Scientist: A phenylalanine on the N-terminal helix of our target, the RNA-binding protein Hfq from Alphaproteobacteria, offers an aromatic surface to a 64-residue minibinder.

The target sequence is: MVEKSKNVQDVFLNAIRKEKMTVTVFLVNGVKLQGIVTWFDNFSMLLRRESHVQLVYKHAISTIMPGGPLNLNDSEDDADATSSDAE

The starting binder is: SPEEYEKAYEEMKREAKRILEEAEREGISNVETLRRLLRAMRRIAREYGVPEPHYFWVLAPLFQ

Backbone model:
């Protein structure tokens, strides 16, 4: 269960990262962030907006809203998007 | 309507758990599992009249 949900989460994050899609990240405290996911690992992700990069911990995220349709067919490769820097 | 949003959220959590359990039991691929989750979230959002399901899924209620 936990391993499966983590793997499905990785597919989602990798799809939005590969597309360089602007997303809206809703935090549990009500804060809203926007940007492009440039990197993620098991616990966190990096969100870039113009020249700024923010580290966002996954446990602080309520919802992520992609700015457009997801291309899940490319994600079927199931490539390990964060194998080198898992934190 | 806050009440409808809360109802949709609870139904989405319940359905997400069911889909993940079924996918693990049946060996469904991670991509297909995500497709099923997104389809279900969209269906539930329409049923309760809440915003598009794309943003609902991710890290807290669906995967914890």
């Amino acid at each position: 269960m936990v391993e499966k949900s983590k793997n499905v989460q990785d597919v989602f994050l990798n799809a939005i990262r590969k597309e360089k899609m602007t997303v809206t990240v809703f935090l549990v405290n009500g804060v809203k962030l926007q940007g492009i996911v440039t990197w993620f690992d098991n616990f966190s992700m990096l969100l870039r907006r113009e020249s700024h990069v923010q580290l966002v911990y996954k446990h602080a995220i309520s919802t992520i809203m992609p700015g457009g349709p997801l291309n899940l067919n490319d994600s079927e490769d199931d490539a390990d998007a964060t194998s080198s820097d898992a934190e | 309507s806050p009440e409808e949003y809360e109802k949709a959220y609870e139904e989405m959590k319940r359905e997400a758990k069911r889909i993940l359990e079924e996918a693990e039991r049946e060996g469904i691929s991670n991509v297909e599992t995500l497709r099923r989750l997104l389809r279900a979230m969209r269906r539930i959002a329409r049923e309760y009249g809440v915003p598009e399901p794309h943003y609902f899924w991710v890290l807290a209620p669906l995967f914890q």

How is each step judged?

Colleague: Against the baseline, meaning the best design so far. Structures and outcomes alike come from computation, and no affinity is measured.

Scientist: Then describe the predicted binding consequence of the binder substitution H54V.

Colleague: None. H54, in the binder's third helix, only grazes target I64, M65 and P66, so there is probably little to lose. Valine finds no lasting contact, although binder F56 now rests against target F12. The starting design remains the baseline.

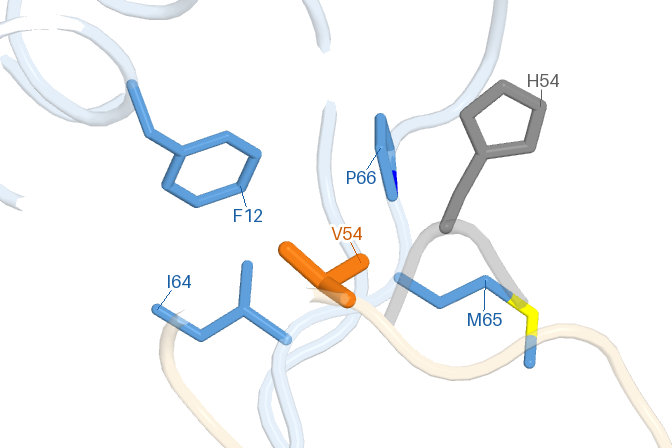
H54V with target F12, I64, M65 and P66, showing the old side chain in gray, the new one in orange and target residues in blue. Throughout, dashed lines are the polar contacts of just the one model drawn; the discussion ignores those that don't recur across predictions.

Scientist: Consider L20S, S29W and R35W together. Do they raise, lower or preserve binding?

Colleague: They lower predicted binding sharply, and no reliable complex emerges. In the baseline, binder L20 lies against target M1 and S5, while binder R35 forms a hydrogen bond to target N73 and a salt bridge to E76. Serine offers less nonpolar surface, and tryptophan cannot replace the charge. The bulk S29W adds to the loop may also matter. None is kept.

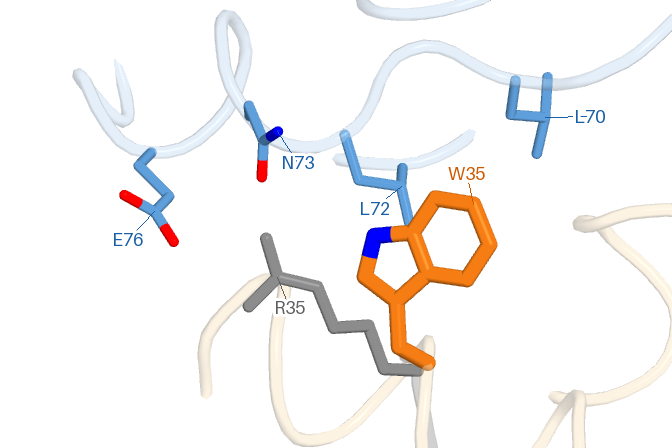
R35W with target L70, L72, N73 and E76.

Scientist: What do K17R, Y55R and F56Y do to the binder's affinity?

Colleague: They raise the predicted affinity, making this the new baseline. Binder F56 only brushes target T63, whereas the tyrosine makes a backbone hydrogen bond there and covers target M65 and P66. That grip on the strand may outweigh two lost hydrogen bonds, from binder Y55 to target I64 and from binder R35 to target N73. Binder position 17 stays peripheral, though no single substitution can be credited.

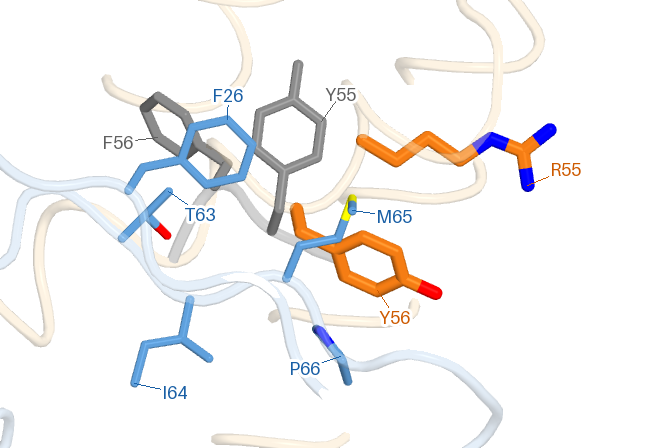
F56Y and Y55R with target F26, T63, I64, M65 and P66.

Scientist: Give me a verdict on N30K with L62H.

Colleague: Decline, predicted to be large, with no dependable placement of the binder. Its N30 normally hydrogen-bonds to target K4, which a lysine might repel. Its L62 fits against target S5, V8 and Q9, where a polar ring may sit poorly. The baseline stands.

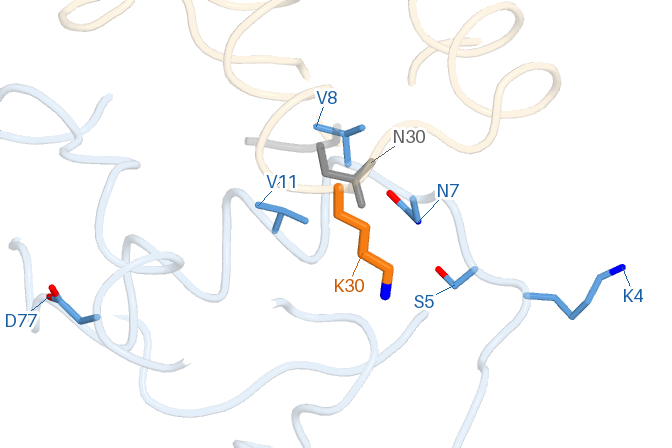
N30K with target K4, S5, N7, V8, V11 and D77.

Scientist: Do L20W, W57Y and L59T raise, lower or preserve binding?

Colleague: They lower it in the prediction, so we drop them. The tryptophan at binder position 20 keeps target S5 and trades M1 for V8. L59T gives up packing against target F12, plausibly because threonine is shorter and more polar. Binder Y56 also loses its backbone hydrogen bond to target T63.

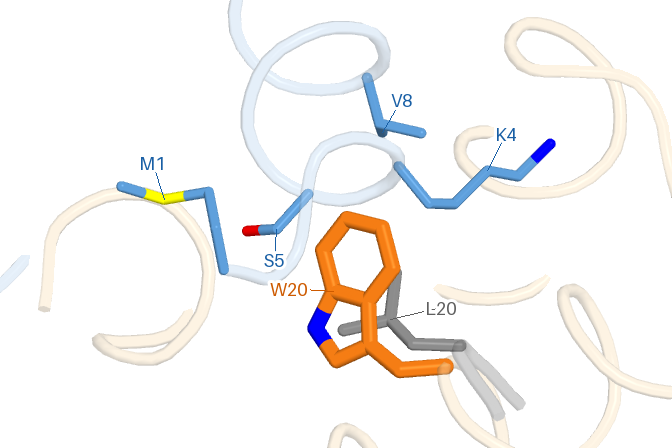
L20W with target M1, K4, S5 and V8.

Scientist: What happens to affinity with L37K, P53I and A60M?

Colleague: It is predicted to fall steeply. Binder I53 gains packing against target M65, and binder M60 against target F12, but binder Y56 and L59 lose those respective partners, and the bond to target T63 goes too. The new side chains may displace established ones, while L37K puts a charge near nonpolar target V8. We keep the baseline.

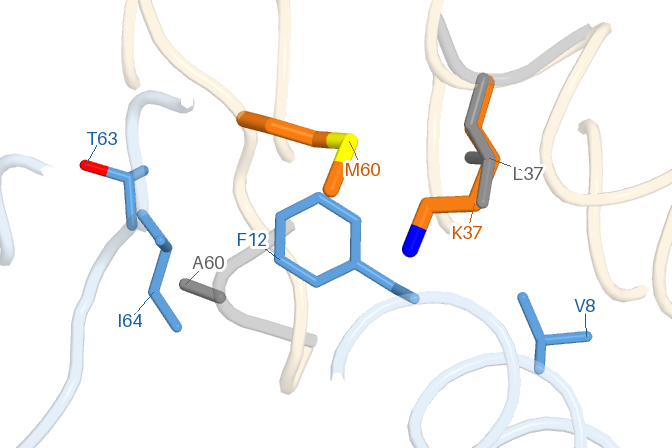
A60M and L37K with target V8, F12, T63 and I64.

Scientist: Sum up E24R, N30S and L38V.

Colleague: Decline, in predicted binding. E24R removes a hydrogen bond to the backbone of target M1, and N30S removes one to target K4. Serine still lies against target N7 and V8, but may be too short to reach the lysine. L38V trims an already marginal contact. Nothing carries forward from this step.

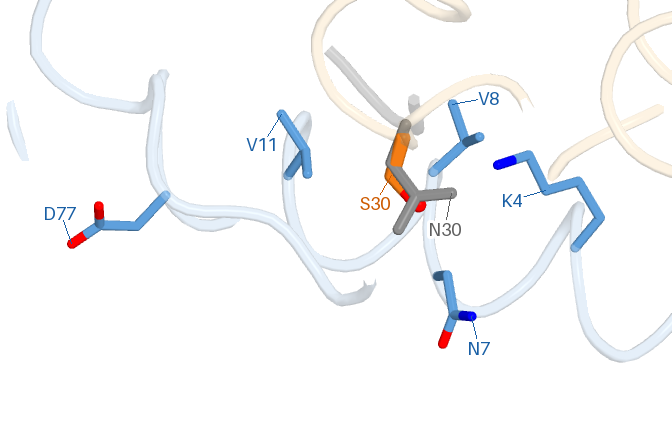
N30S with target K4, N7, V8, V11 and D77.

Scientist: Take E24V, R35M and F63D. Is binding raised, lowered or preserved?

Colleague: Lowered, the prediction says, so the baseline holds. Binder F63 spans the target's helix and strand region, touching Q9, F12, L13, I61 and I64. Aspartate, small and charged, seems ill suited to that largely nonpolar patch and merely skims target H59. The binder also shifts, and its hydrogen bonds to target M1 and Q9 disappear.

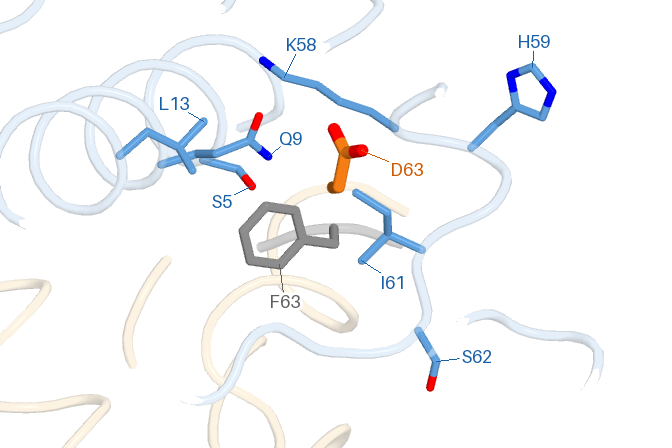
F63D with target Q9, L13, H59 and I61.

Scientist: How do V31R and L38Y affect affinity?

Colleague: They cut the computed affinity heavily and are set aside. Binder R31 gains hydrogen bonds to the backbone of target L72 and E76, but loses valine's packing against target V11. Binder Y38 hardly engages, and Y56 loses its bond to target T63. The new polar contacts apparently cannot make up for the disturbed fit.

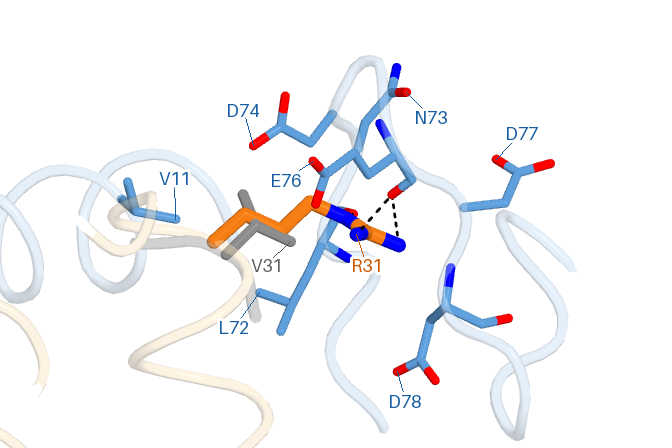
V31R with target V11, L72, N73 and E76.

Scientist: A verdict on L34I, A60N and L62E?

Colleague: Decline, and a severe one: the prediction finds no convincing bound arrangement. Binder L34 ordinarily nestles among target V8, V11, F12 and L72, where isoleucine's different branching may fit badly. L62E brings charge to another contact with target V8, while A60N alters a residue with little contact. Their effects cannot be separated, and the baseline stays.

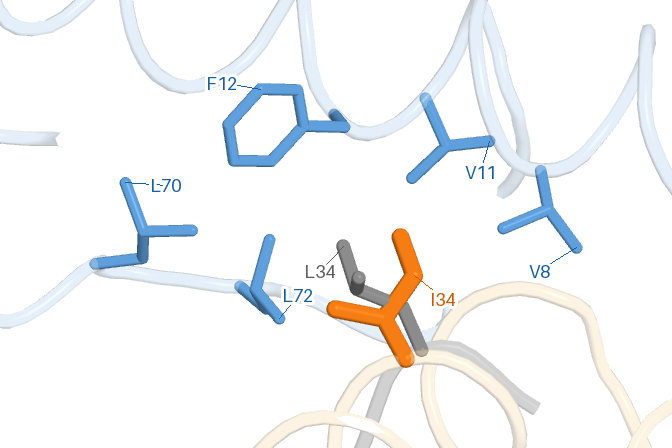
L34I with target V8, V11, F12, L70 and L72.

Scientist: Consider N30L alone. Does it raise, lower or preserve binding?

Colleague: It greatly lowers predicted binding, leaving no trustworthy pose, so we retain asparagine. Leucine is similar in size but has no amide to hydrogen-bond with target K4. Since this substitution stands alone, it suggests that filling the space beside target N7 and V8 is insufficient without that polar group.

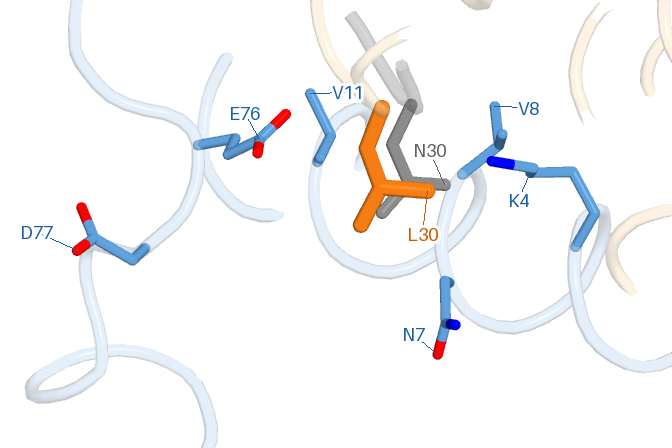
N30L with target K4, N7, V8, V11, E76 and D77.

Scientist: What do P2S and R17V do to affinity?

Colleague: They raise the expected affinity, and both join the baseline. Binder position 2 has no stable target contact before or after, and position 17 still only grazes target M1. Binder R35 gains packing against target L72, but the contacts at the substituted positions do not explain the improvement.

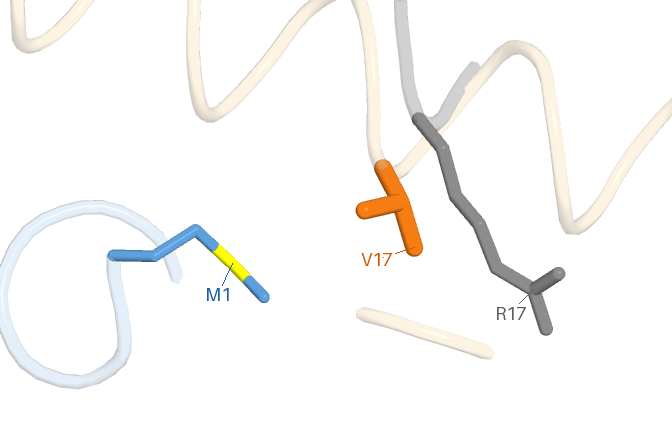
R17V with target M1.

Scientist: Describe V31E, Y56F and F63L.

Colleague: Decline, by a wide predicted margin. The binder moves, and all three positions lose their hold. V31E gives up packing against target V11 and L72, Y56F loses the bond to target T63, and F63L leaves no persistent contact. Binder L59 also leaves target F12. Even substitutions that look conservative may contribute to such a shift. We keep none.

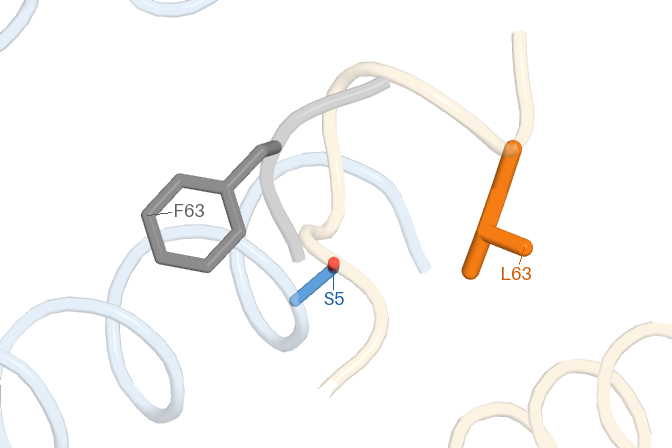
F63L with target S5.

Scientist: Would E24V, N30H and L34Q raise, lower or preserve binding?

Colleague: Lower it drastically, according to the prediction, which cannot place the binder reliably. Valine cannot make glutamate's hydrogen bond to target M1, histidine reshapes the partner of target K4, and glutamine puts a polar group where leucine meets target V8, F12 and L72. Any of these could contribute. The baseline is unchanged.

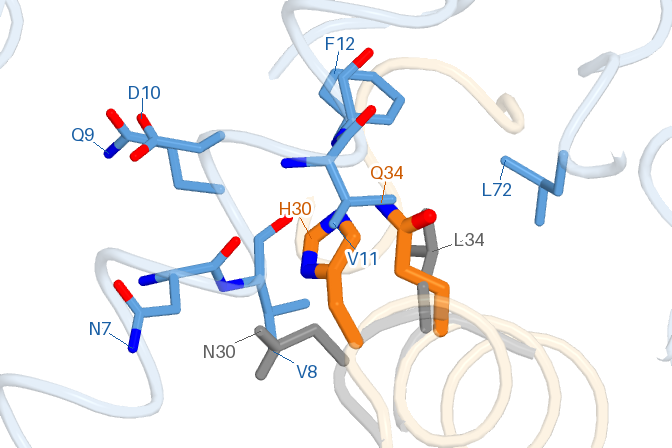
N30H and L34Q with target N7, V8, V11, F12 and L72.

Scientist: What does M41G do to the binder's affinity?

Colleague: It raises the predicted affinity greatly and enters the baseline. Neither methionine nor glycine keeps a contact with Hfq, so the effect looks indirect. Along the binder's second helix, R35 regains its hydrogen bond to target N73, while binder L38 and R42 engage target E87 through packing and a salt bridge, respectively. Removing the side chain may make room for Hfq's acidic tail, although glycine usually makes a helix less stable.

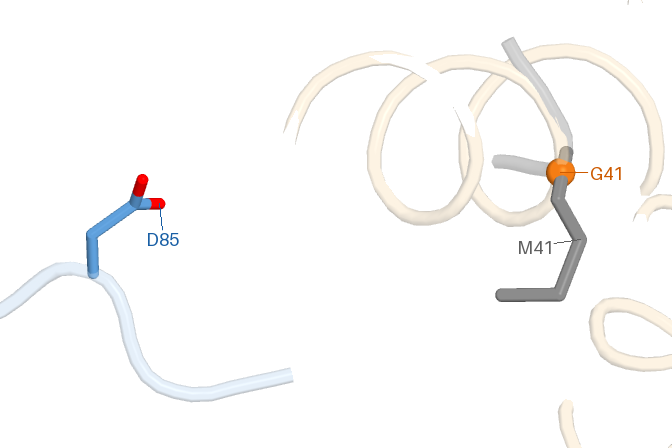
M41G with target D85.

Scientist: Your a verdict on E24M, N30M and W57L?

Colleague: Decline, computed to be large. The methionines still touch Hfq, but cannot reproduce the hydrogen bonds from binder E24 to target M1 or from binder N30 to target K4 and D77. Binder W57 lies across target F26, S62 and T63, whereas the smaller leucine scarcely reaches T63. Both polar and packing losses probably count, and the baseline stays.

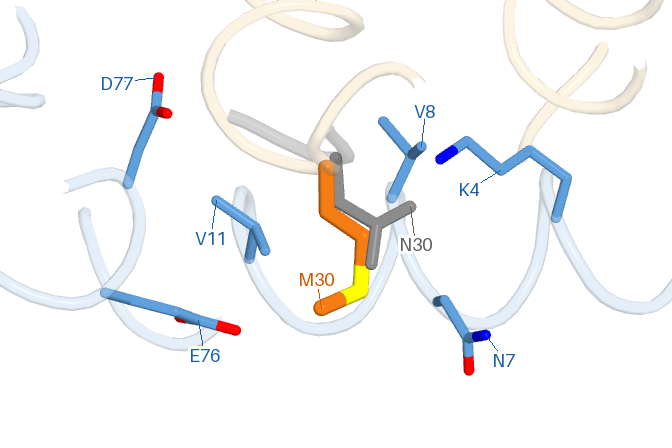
N30M with target K4, N7, V8, V11, E76 and D77.

Scientist: Consider A23W with L59Q. Is binding raised, lowered or preserved?

Colleague: Predicted binding is much lower, with no credible complex, so neither is kept. Tryptophan may crowd the space beside target K4, which alanine only brushes. L59Q puts a polar side chain at the contact with target F12, as L59T does, though neither is tested alone.

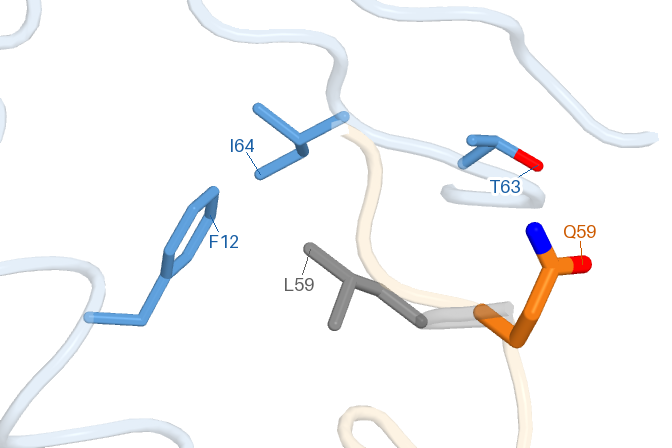
L59Q with target F12, T63 and I64.

Scientist: What do L20N and L62E do to affinity?

Colleague: They reduce the modelled affinity sharply and are dropped. Both binder leucines lie against target S5, and their polar replacements hardly touch Hfq. The backbone hydrogen bond to target Q9 goes, the binder shifts, and its L38 and R42 lose target E87. These leucines may therefore help position the wider interface.

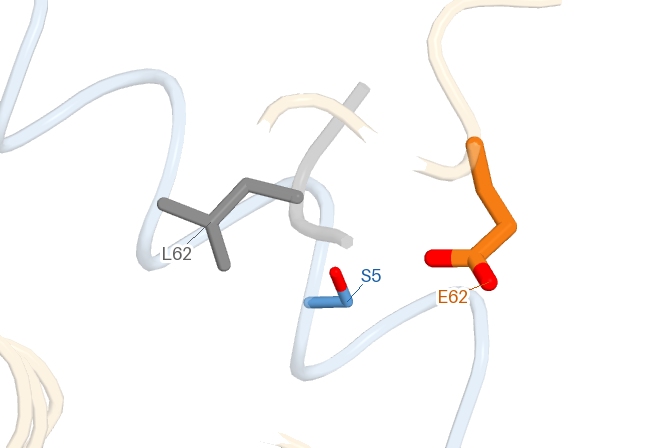
L62E with target S5.

Scientist: Which design comes out best overall?

Colleague: The one carrying P2S, K17V, M41G, Y55R and F56Y relative to the start. It is predicted to bind far better, with a confidently modelled interface.

Its sequence is: SSEEYEKAYEEMKREAVRILEEAEREGISNVETLRRLLRAGRRIAREYGVPEPHRYWVLAPLFQ

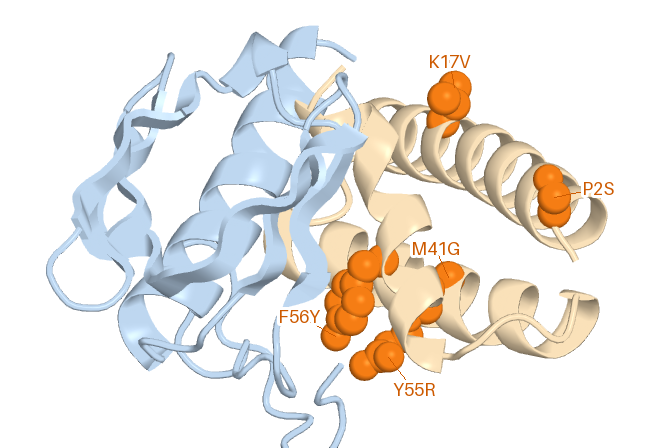
The whole final complex, with the target pale blue, the binder pale orange and side chains that differ from the start as orange spheres.

Scientist: So what does this target want from a binder?

Colleague: The predictions favor nonpolar side chains against Hfq's N-terminal helix: binder L20, V31 and L62, with L34, L59 and F63 gathered around target F12. On the strands they favor aromatics, with binder Y56 over target M65 and P66, and binder W57 against target F26.

They also favor particular polar partners: binder N30 for target K4 and D77, binder E24 for the backbone of target M1, and binder R35 and R42 for the tail's acidic D80 and E87 on Hfq. Asparagine at binder position 30 and glycine at 41 have the most direct support, since the other preferences rest on grouped substitutions or contacts alone.

The predictions argue against making the nonpolar contacts polar or charged, shrinking the aromatics at binder positions 56, 57 and 63, replacing N30, or adding contacts at the expense of those already in place.